The target is a bacterial PRC-barrel domain-containing protein.

Target sequence: MIASREHNGKSLISIIDGKDLGEIKGLYLDLDMRHVAGVFTGTEGLINRKALAVSRSDVNVMGIDAWLVSGSDVIHPLEEIPESSLFIPVSDLHGREIQTEGGTKLCVVDDVLIDNDGHVLGFALGKVFAQGPLAERKAIARDAITDLGSREKPMTANLSQAESLSIQTI

Starting minibinder sequence: MKKTLEERFEEAIKLLEELALENPEFKELEKQLRKVYKNSDDEKIKEIVIRTFLSKVEEYREKKKEKQ

A model of the two together, with the target as the first chain:
């Protein structure tokens, strides 16, 4: 289990020819925030800069030093990846508040915690408003989240699960 | 004396072959390691790739210990 930003800077290596195609610069999640859905690799263009991405379906191995991808032509403008309309950039989650089902502020998301196979385990926390297990642990399990919110709406967590569920490390 | 790059490659292949007997996903990883090693002409890339697959072996072994 590591924070998603710790993957930043890892090389993307083609299994076809061994070429280093670029670096991880961020991650995308699926809409349910359960899996890595893609990799942000940079931007192209001068005026209307477009995100460049690799679909998760082209990632063969998520390695400690590098990720291995299925070919040398897997990096595309984000809009050319058909499933990308369902991607959520991890960067959109930084600063998102988490509240109880009753509306009480609990904490703020800092990053996403991901296992070595691209499963979302939960969220690393930047600020925790209440004393207790969350403030000590600075993490909340994905399974404690009952509503994912949006850029303008907080996540909602079940308080009992938020305090009691542990995030399993590998 | 340090092991050569080829010696480390062969050791990684042997480990993947052994693990494939109990978990078929390691057969696919073996095929991928062979392919990228054969097709790369950059020794630094080959080194990174070998380390990547060996790390996946260690991850599997640690998960297996935690279940026992």
């Amino acid at each position: 289990m590591i924070a998603s930003r710790e993957h930043n800077g890892k090389s993307l290596i083609s299994i076809i020819d061994g070429k280093d195609l670029g670096e991880i610069k961020g991650l995308y999640l699926d809409l349910d925030m359960r899996h890595v859905a893609g990799v942000f690799t940079g931007t192209e263009g001068l005026i209307n800069r477009k995100a460049l991405a690799v679909s998760r379906s082209d990632v063969n191995v998520m390695g400690i030093d590098a990720w291995l991808v299925s070919g040398s032509d897997v990096i595309h403008p984000l809009e050319e990846i058909p499933e990308s309309s369902l991607f959520i950039p991890v960067s959109d989650l930084h600063g998102r508040e988490i509240q109880t089902e009753g509306g009480t502020k609990l904490c703020v998301v800092d990053d996403v915690l991901i296992d070595n196979d691209g499963h979302v385990l939960g969220f690393a926390l930047g600020k925790v408003f209440a004393q207790g297990p969350l403030a000590e642990r600075k993490a909340i399990a994905r399974d404690a989240i009952t509503d994912l919110g949006s850029r303008e709406k907080p996540m909602t967590a079940n308080l009992s699960q938020a305090e009691s569920l542990s995030i399993q490390t590998i | 004396m340090k092991k050569t790059l080829e010696e480390r490659f062969e050791e990684a292949i042997k480990l993947l072959e052994e693990l494939a007997l109990e978990n078929p996903e390691f057969k696919e990883l073996e095929k991928q390691l062979r392919k990228v090693y054969k097709n790369s002409d950059d020794e630094k890339i080959k080194e990174i790739v070998i380390r990547t697959f060996l790390s996946k072996v260690e991850e599997y072994r640690e998960k297996k210990k935690e279940k026992q």

All structures and binding effects described here are predicted by computation; none has been measured.

Q: What happens when the binder's N39, on helix 2, becomes a lysine in the mutation N39->K?

A: The mutation is predicted to be harmful, so the starting design remains the running best. N39 makes a hydrogen bond to the backbone of target I16 and rests against target I16 and D17. K39 keeps the packing but loses the hydrogen bond, and it forms no salt bridge with D17. Elsewhere, binder E59 comes close to the like-charged target D117. A short amide probably reaches this backbone better than a long, flexible lysine.

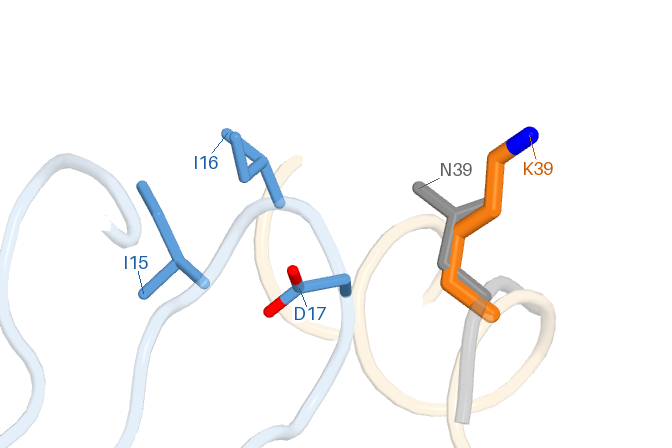
N39->K beside target I15, I16 and D17, with the old side chain in gray, the new one in orange and target residues in blue. Dashes in these pictures mark polar contacts in a single prediction; the discussion ignores those that don't recur across predictions.

Q: What does a charge reversal on binder helix 3, R51->E, do?

A: It is predicted to be very harmful, and the mutant is dropped. R51 forms a salt bridge with target D65, whereas E51 hardly meets that residue. New packing between binder V49 and target L68 does not compensate. The likely problem is placing a negative charge near an aspartate, since the two repel.

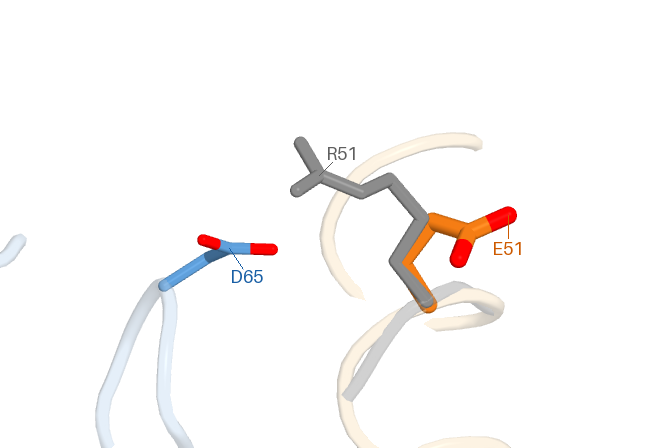
R51->E shown with target D65.

Q: How does the binder fare with I48->L and E59->M, both on helix 3?

A: Together they are predicted to be harmful, and neither is kept. L48 retains the contact I48 has with target I13 and adds target D65 and A66. M59 lies against target I64 and N116 but gives up the hydrogen bond from E59 to N116. Binder K56 also loses its hydrogen bond to the backbone of target M62. The lost bonds may outweigh the added packing, though neither mutation is tested alone.

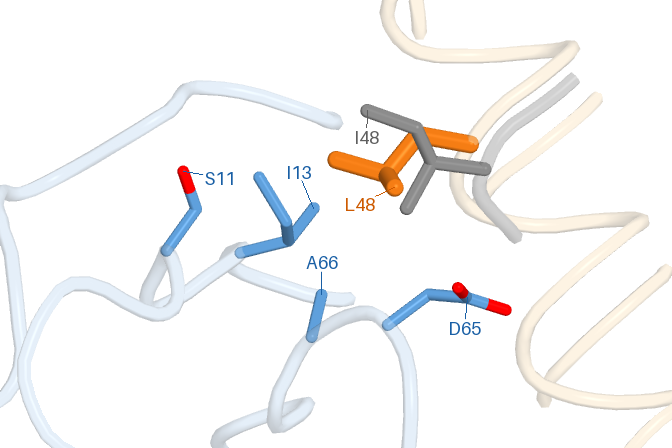
I48->L among target S11, I13, D65 and A66.

Q: Suppose R51->E returns, joined by L29->H on binder helix 2 and E66->D on helix 3. What then?

A: This mutant is predicted to be harmful, though less so than R51->E alone, and the starting design stands. The salt bridge to target D65 disappears again. Binder position 29 only grazes target V61 as either leucine or histidine, and position 66 has no lasting contact in either form. Binder V49 gains target L68, while binder E25 approaches the like-charged target D117. These contacts do not explain the milder penalty.

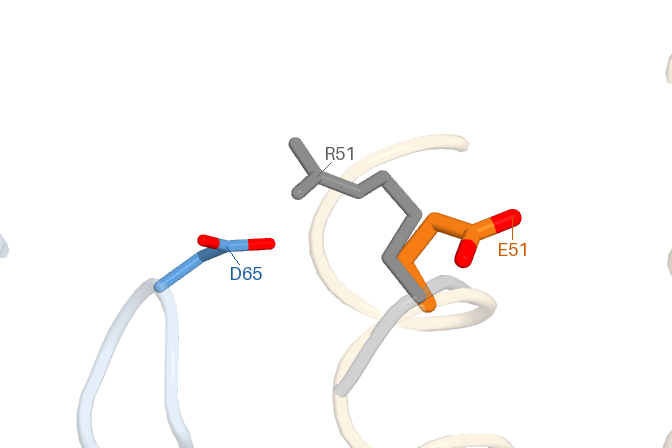
R51->E in this mutant, next to target D65.

Q: What about Q32->M on binder helix 2, with I45->V and K63->R on helix 3?

A: The combination is predicted to be helpful and becomes the running best. Q32 rests on target N60, and M32 reaches target I15 as well. The smaller V45 still sits against target I13 and G18, and R63 preserves the salt bridge that K63 makes with target D117. Methionine covering a hydrophobic isoleucine is a plausible source of the gain, but the credit belongs to the three mutations as a set.

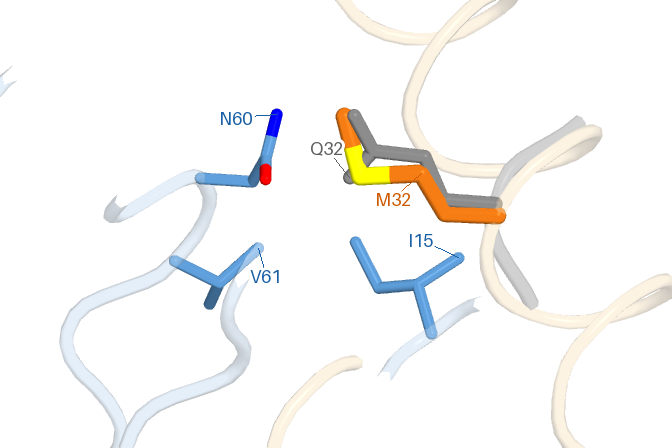
Q32->M with target I15, N60 and V61.

Q: On this new running best, what follows from V45->S, R51->E and R63->M, all on helix 3?

A: They are predicted to be very harmful and are discarded. In the running best, V45 covers target I13 and G18, while R51 and R63 pair with target D65 and D117. The mutant cannot be placed reliably on the target, so its contacts are unknown. Presumably it suffers from trading a hydrophobic side chain for a polar one, removing two positive charges and bringing back the acid at position 51.

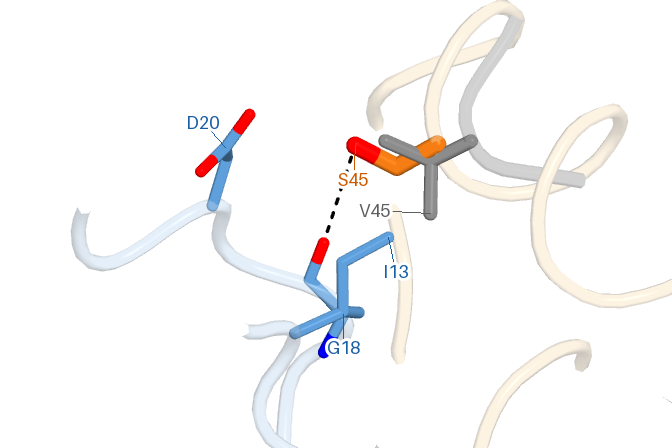
V45->S with target I13, G18 and D20.

Q: Staying on binder helix 3, how do V49->E, E59->Q and R63->F turn out?

A: This trio is predicted to be very harmful too, leaving the running best unchanged. V49 presses against target I13, but E49 only brushes target I13 and G18. Q59 touches target N116 without the former hydrogen bond, and F63 loses the salt bridge to target D117 and finds no steady partner. Binder V45 slips off target G18, although binder T52 gains target V61. A carboxylate facing a hydrophobic patch is probably costly, and the lost polar contacts may add to the cost.

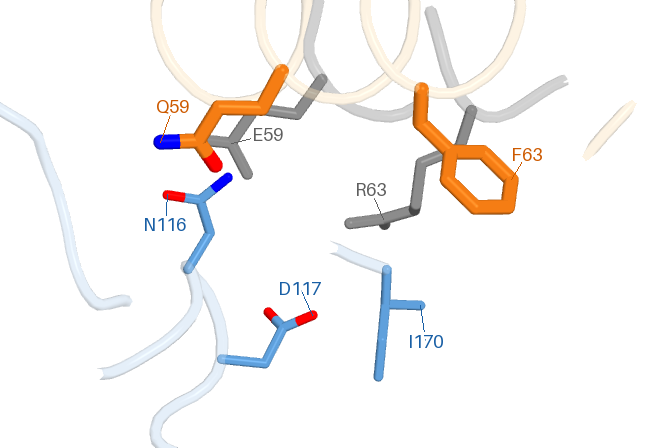
E59->Q and R63->F with target N116, D117 and I170.

Q: What is the effect of two conservative mutations on binder helix 3, K44->R and L54->V?

A: The pair is predicted to be helpful, and both enter the running best. Neither position holds a steady contact with the target before or after the change, so the contacts offer no explanation. An effect on how the helix sits within the binder is possible, but that is conjecture.

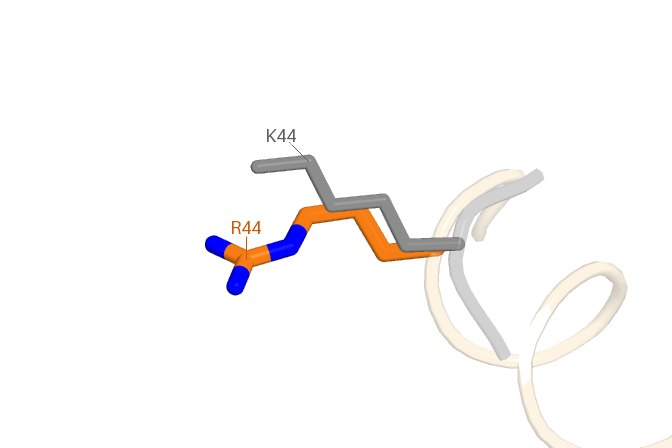
K44->R, with no target residue near enough to draw.

Q: What if binder M32 on helix 2 and F53 on helix 3 turn polar, through M32->N and F53->E?

A: The change is predicted to be very harmful and is not kept. M32 by now spans target I15, N60 and V61, whereas N32 reaches only I15. F53 lies across target V61 and L68, while E53 merely skims L68. Binder V49 and T52 pick up contacts with L68, and binder N39 loses its packing against target D17. The target's strands present a hydrophobic surface here, which an amide and an acid seem poorly suited to cover.

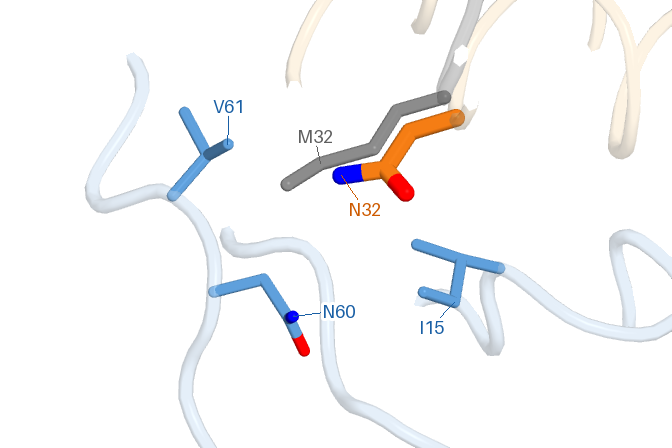
M32->N with target I15, N60 and V61.

Q: And if a leucine and a phenylalanine trade places in the binder, with L29->F and F53->L?

A: The swap is predicted to be harmful, so the running best stays. F29 settles against target V61, which L29 scarcely reaches, but L53 loses the hold that F53 has on target V61 and L68. Binder K56 loses both its packing with V61 and its hydrogen bond to the backbone of target M62. Binder V45 leaves target G18, while binder I48 gains target A66. Apparently a ring at position 29 cannot stand in for the one at 53.

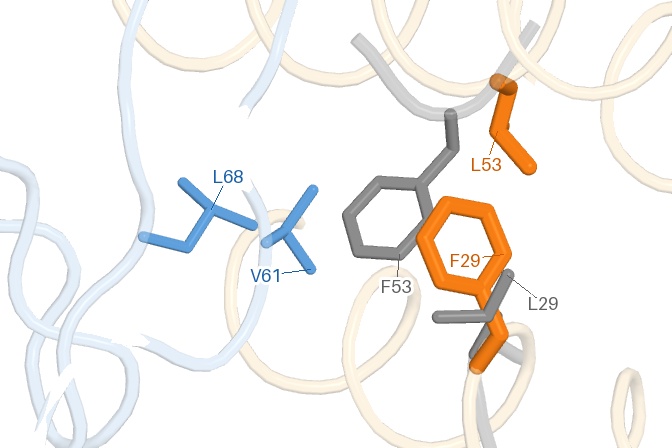
F53->L and L29->F with target V61 and L68.

Q: What comes of V36->F on binder helix 2 together with K56->E on helix 3?

A: The mutant is predicted to be very harmful and is set aside. Beforehand, V36 touches target I15, and K56 lies along target V61 while hydrogen bonding to the backbones of target M62 and N116. Afterwards, no trustworthy bound arrangement emerges. Glutamate cannot donate hydrogen bonds as lysine does, and phenylalanine may be too bulky for position 36, so either or both could be responsible.

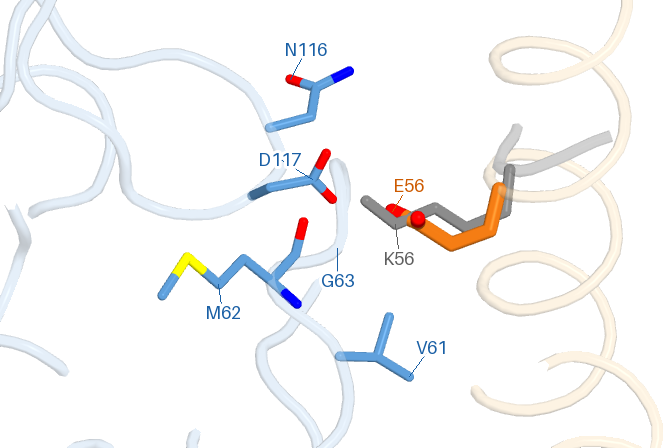
K56->E with target V61, M62, G63, N116 and D117.

Q: How much does it matter when T52->V replaces a hydroxyl with a methyl on binder helix 3?

A: This mutation is predicted to be helpful, and it joins the running best. At this stage T52 makes only glancing contact with target V61, G63, D65 and A66, whereas V52 sits against G63. Glycine has no side chain, so a neighbor can come close to its backbone. Valine probably suits the spot because it has threonine's shape without a hydroxyl in need of a partner.

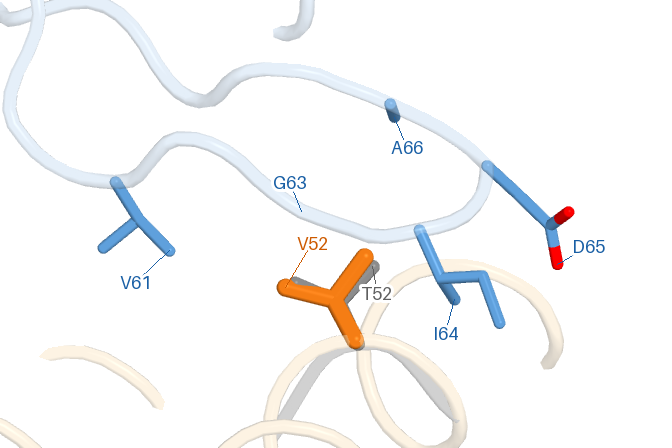
T52->V among target V61, G63, I64, D65 and A66.

Q: What do L29->Y, K35->S and V36->I, all along binder helix 2, do together?

A: They are predicted to be helpful, and all three are carried forward. Y29 makes real contact with target V61, this time with binder F53 still present. K35 leans on target I15 and I16, whereas S35 hydrogen bonds to the backbone of I15. I36 keeps target I15 and extends to target L68. Binder V49 also gains L68, although binder I48 loses target I13 and binder K56 loses target V61. Fuller hydrophobic cover and the new backbone bond may both contribute, but their shares cannot be separated.

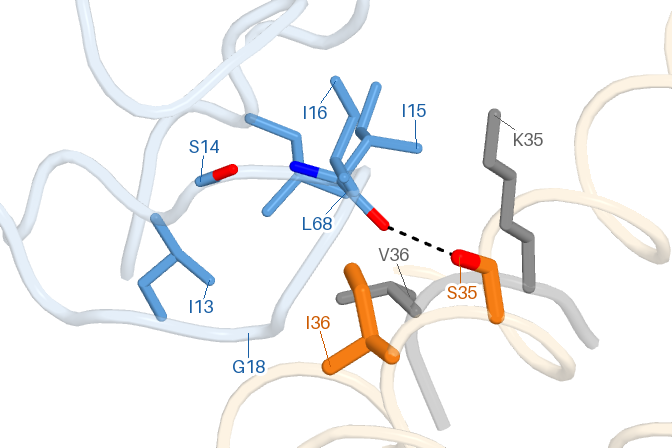
V36->I and K35->S with target I13, S14, I15, I16, G18 and L68.

Q: What happens when binder position 51 takes an uncharged side chain, in R51->V?

A: The mutation is predicted to be harmless, with no clear gain, so the running best keeps R51. The arginine rests on target I64 and forms a salt bridge with target D65, while V51 hardly reaches either. The salt bridge therefore looks dispensable, at least in this design. That suggests the penalty for R51->E comes more from adding a negative charge than from removing a positive one.

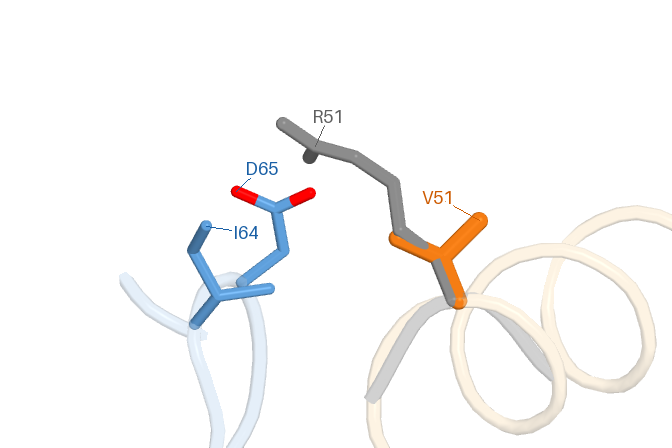
R51->V with target I64 and D65.

Q: Moving to binder helix 1, what does E11->L do?

A: It is predicted to be harmless, leaving things about where they are, and it is not adopted. Neither E11 nor L11 has a lasting contact with the target. Even a switch from charged to hydrophobic seems to matter little at this position away from the interface.

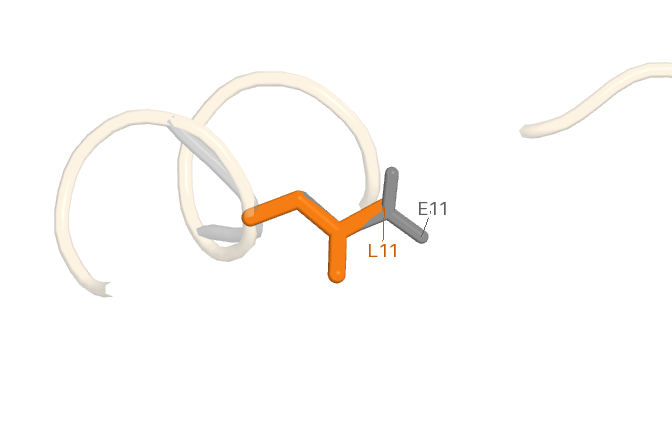
E11->L, with no target residue close enough to appear.

Q: How does the binder respond to N39->D on helix 2, combined with R51->V and E59->Q on helix 3?

A: The mutant is predicted to be harmful, and the running best holds. D39 still touches target D17 but lacks the hydrogen bond from N39 to the backbone of target I16. V51 again gives up the salt bridge to target D65, while Q59 keeps the hydrogen bond to target N116 and adds packing there. Since R51->V alone is predicted to be harmless, suspicion falls on D39, which cannot donate a hydrogen bond from its side chain and sets one acid beside another. It is not tested alone, however.

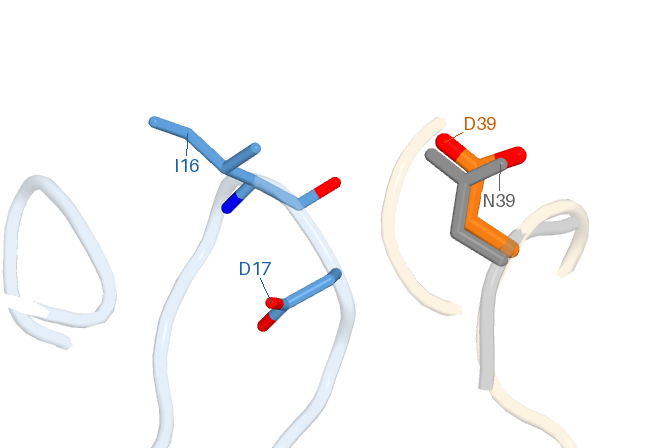
N39->D with target I16 and D17.

The overall best design carries L29->Y, Q32->M, K35->S, V36->I, K44->R, I45->V, T52->V, L54->V and K63->R, which together are predicted to be very helpful relative to the start.

Final minibinder sequence: MKKTLEERFEEAIKLLEELALENPEFKEYEKMLRSIYKNSDDERVKEIVIRVFVSKVEEYRERKKEKQ

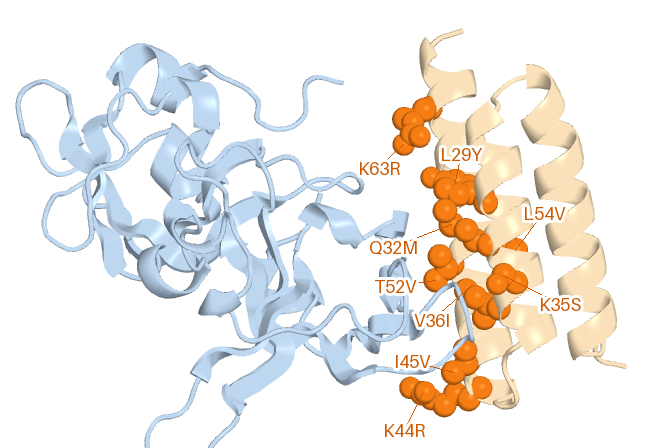
The whole final complex, with the target in pale blue, the binder in pale orange and the side chains that differ from the start as orange spheres.

What does this target want from a binder? The predictions favor hydrophobic cover from helices 2 and 3 over target I13, I15, V61 and L68. In the best design, that means aromatic rings at binder positions 29 and 53, methionine at 32, isoleucine at 36 and valines at 45 and 49, with another valine at 52 against target G63. Apart from V52, the evidence for these choices comes from combined mutations.

Around that patch, the predictions favor hydrogen bond donors that reach the target's backbone: binder S35 to I15, N39 to I16 and K56 to M62. Binder E59 adds a hydrogen bond to target N116. In the final model, binder R44 pairs with target D20 and binder R51 with target D65, though valine is tolerated at 51.

Above all, the predictions argue against an acid at binder position 51, and mutants that include one at 39, 49, 53 or 56 also fare poorly. They likewise disfavor giving up the amide at 39 or the ring at 53, and gaining packing at the expense of backbone hydrogen bonds.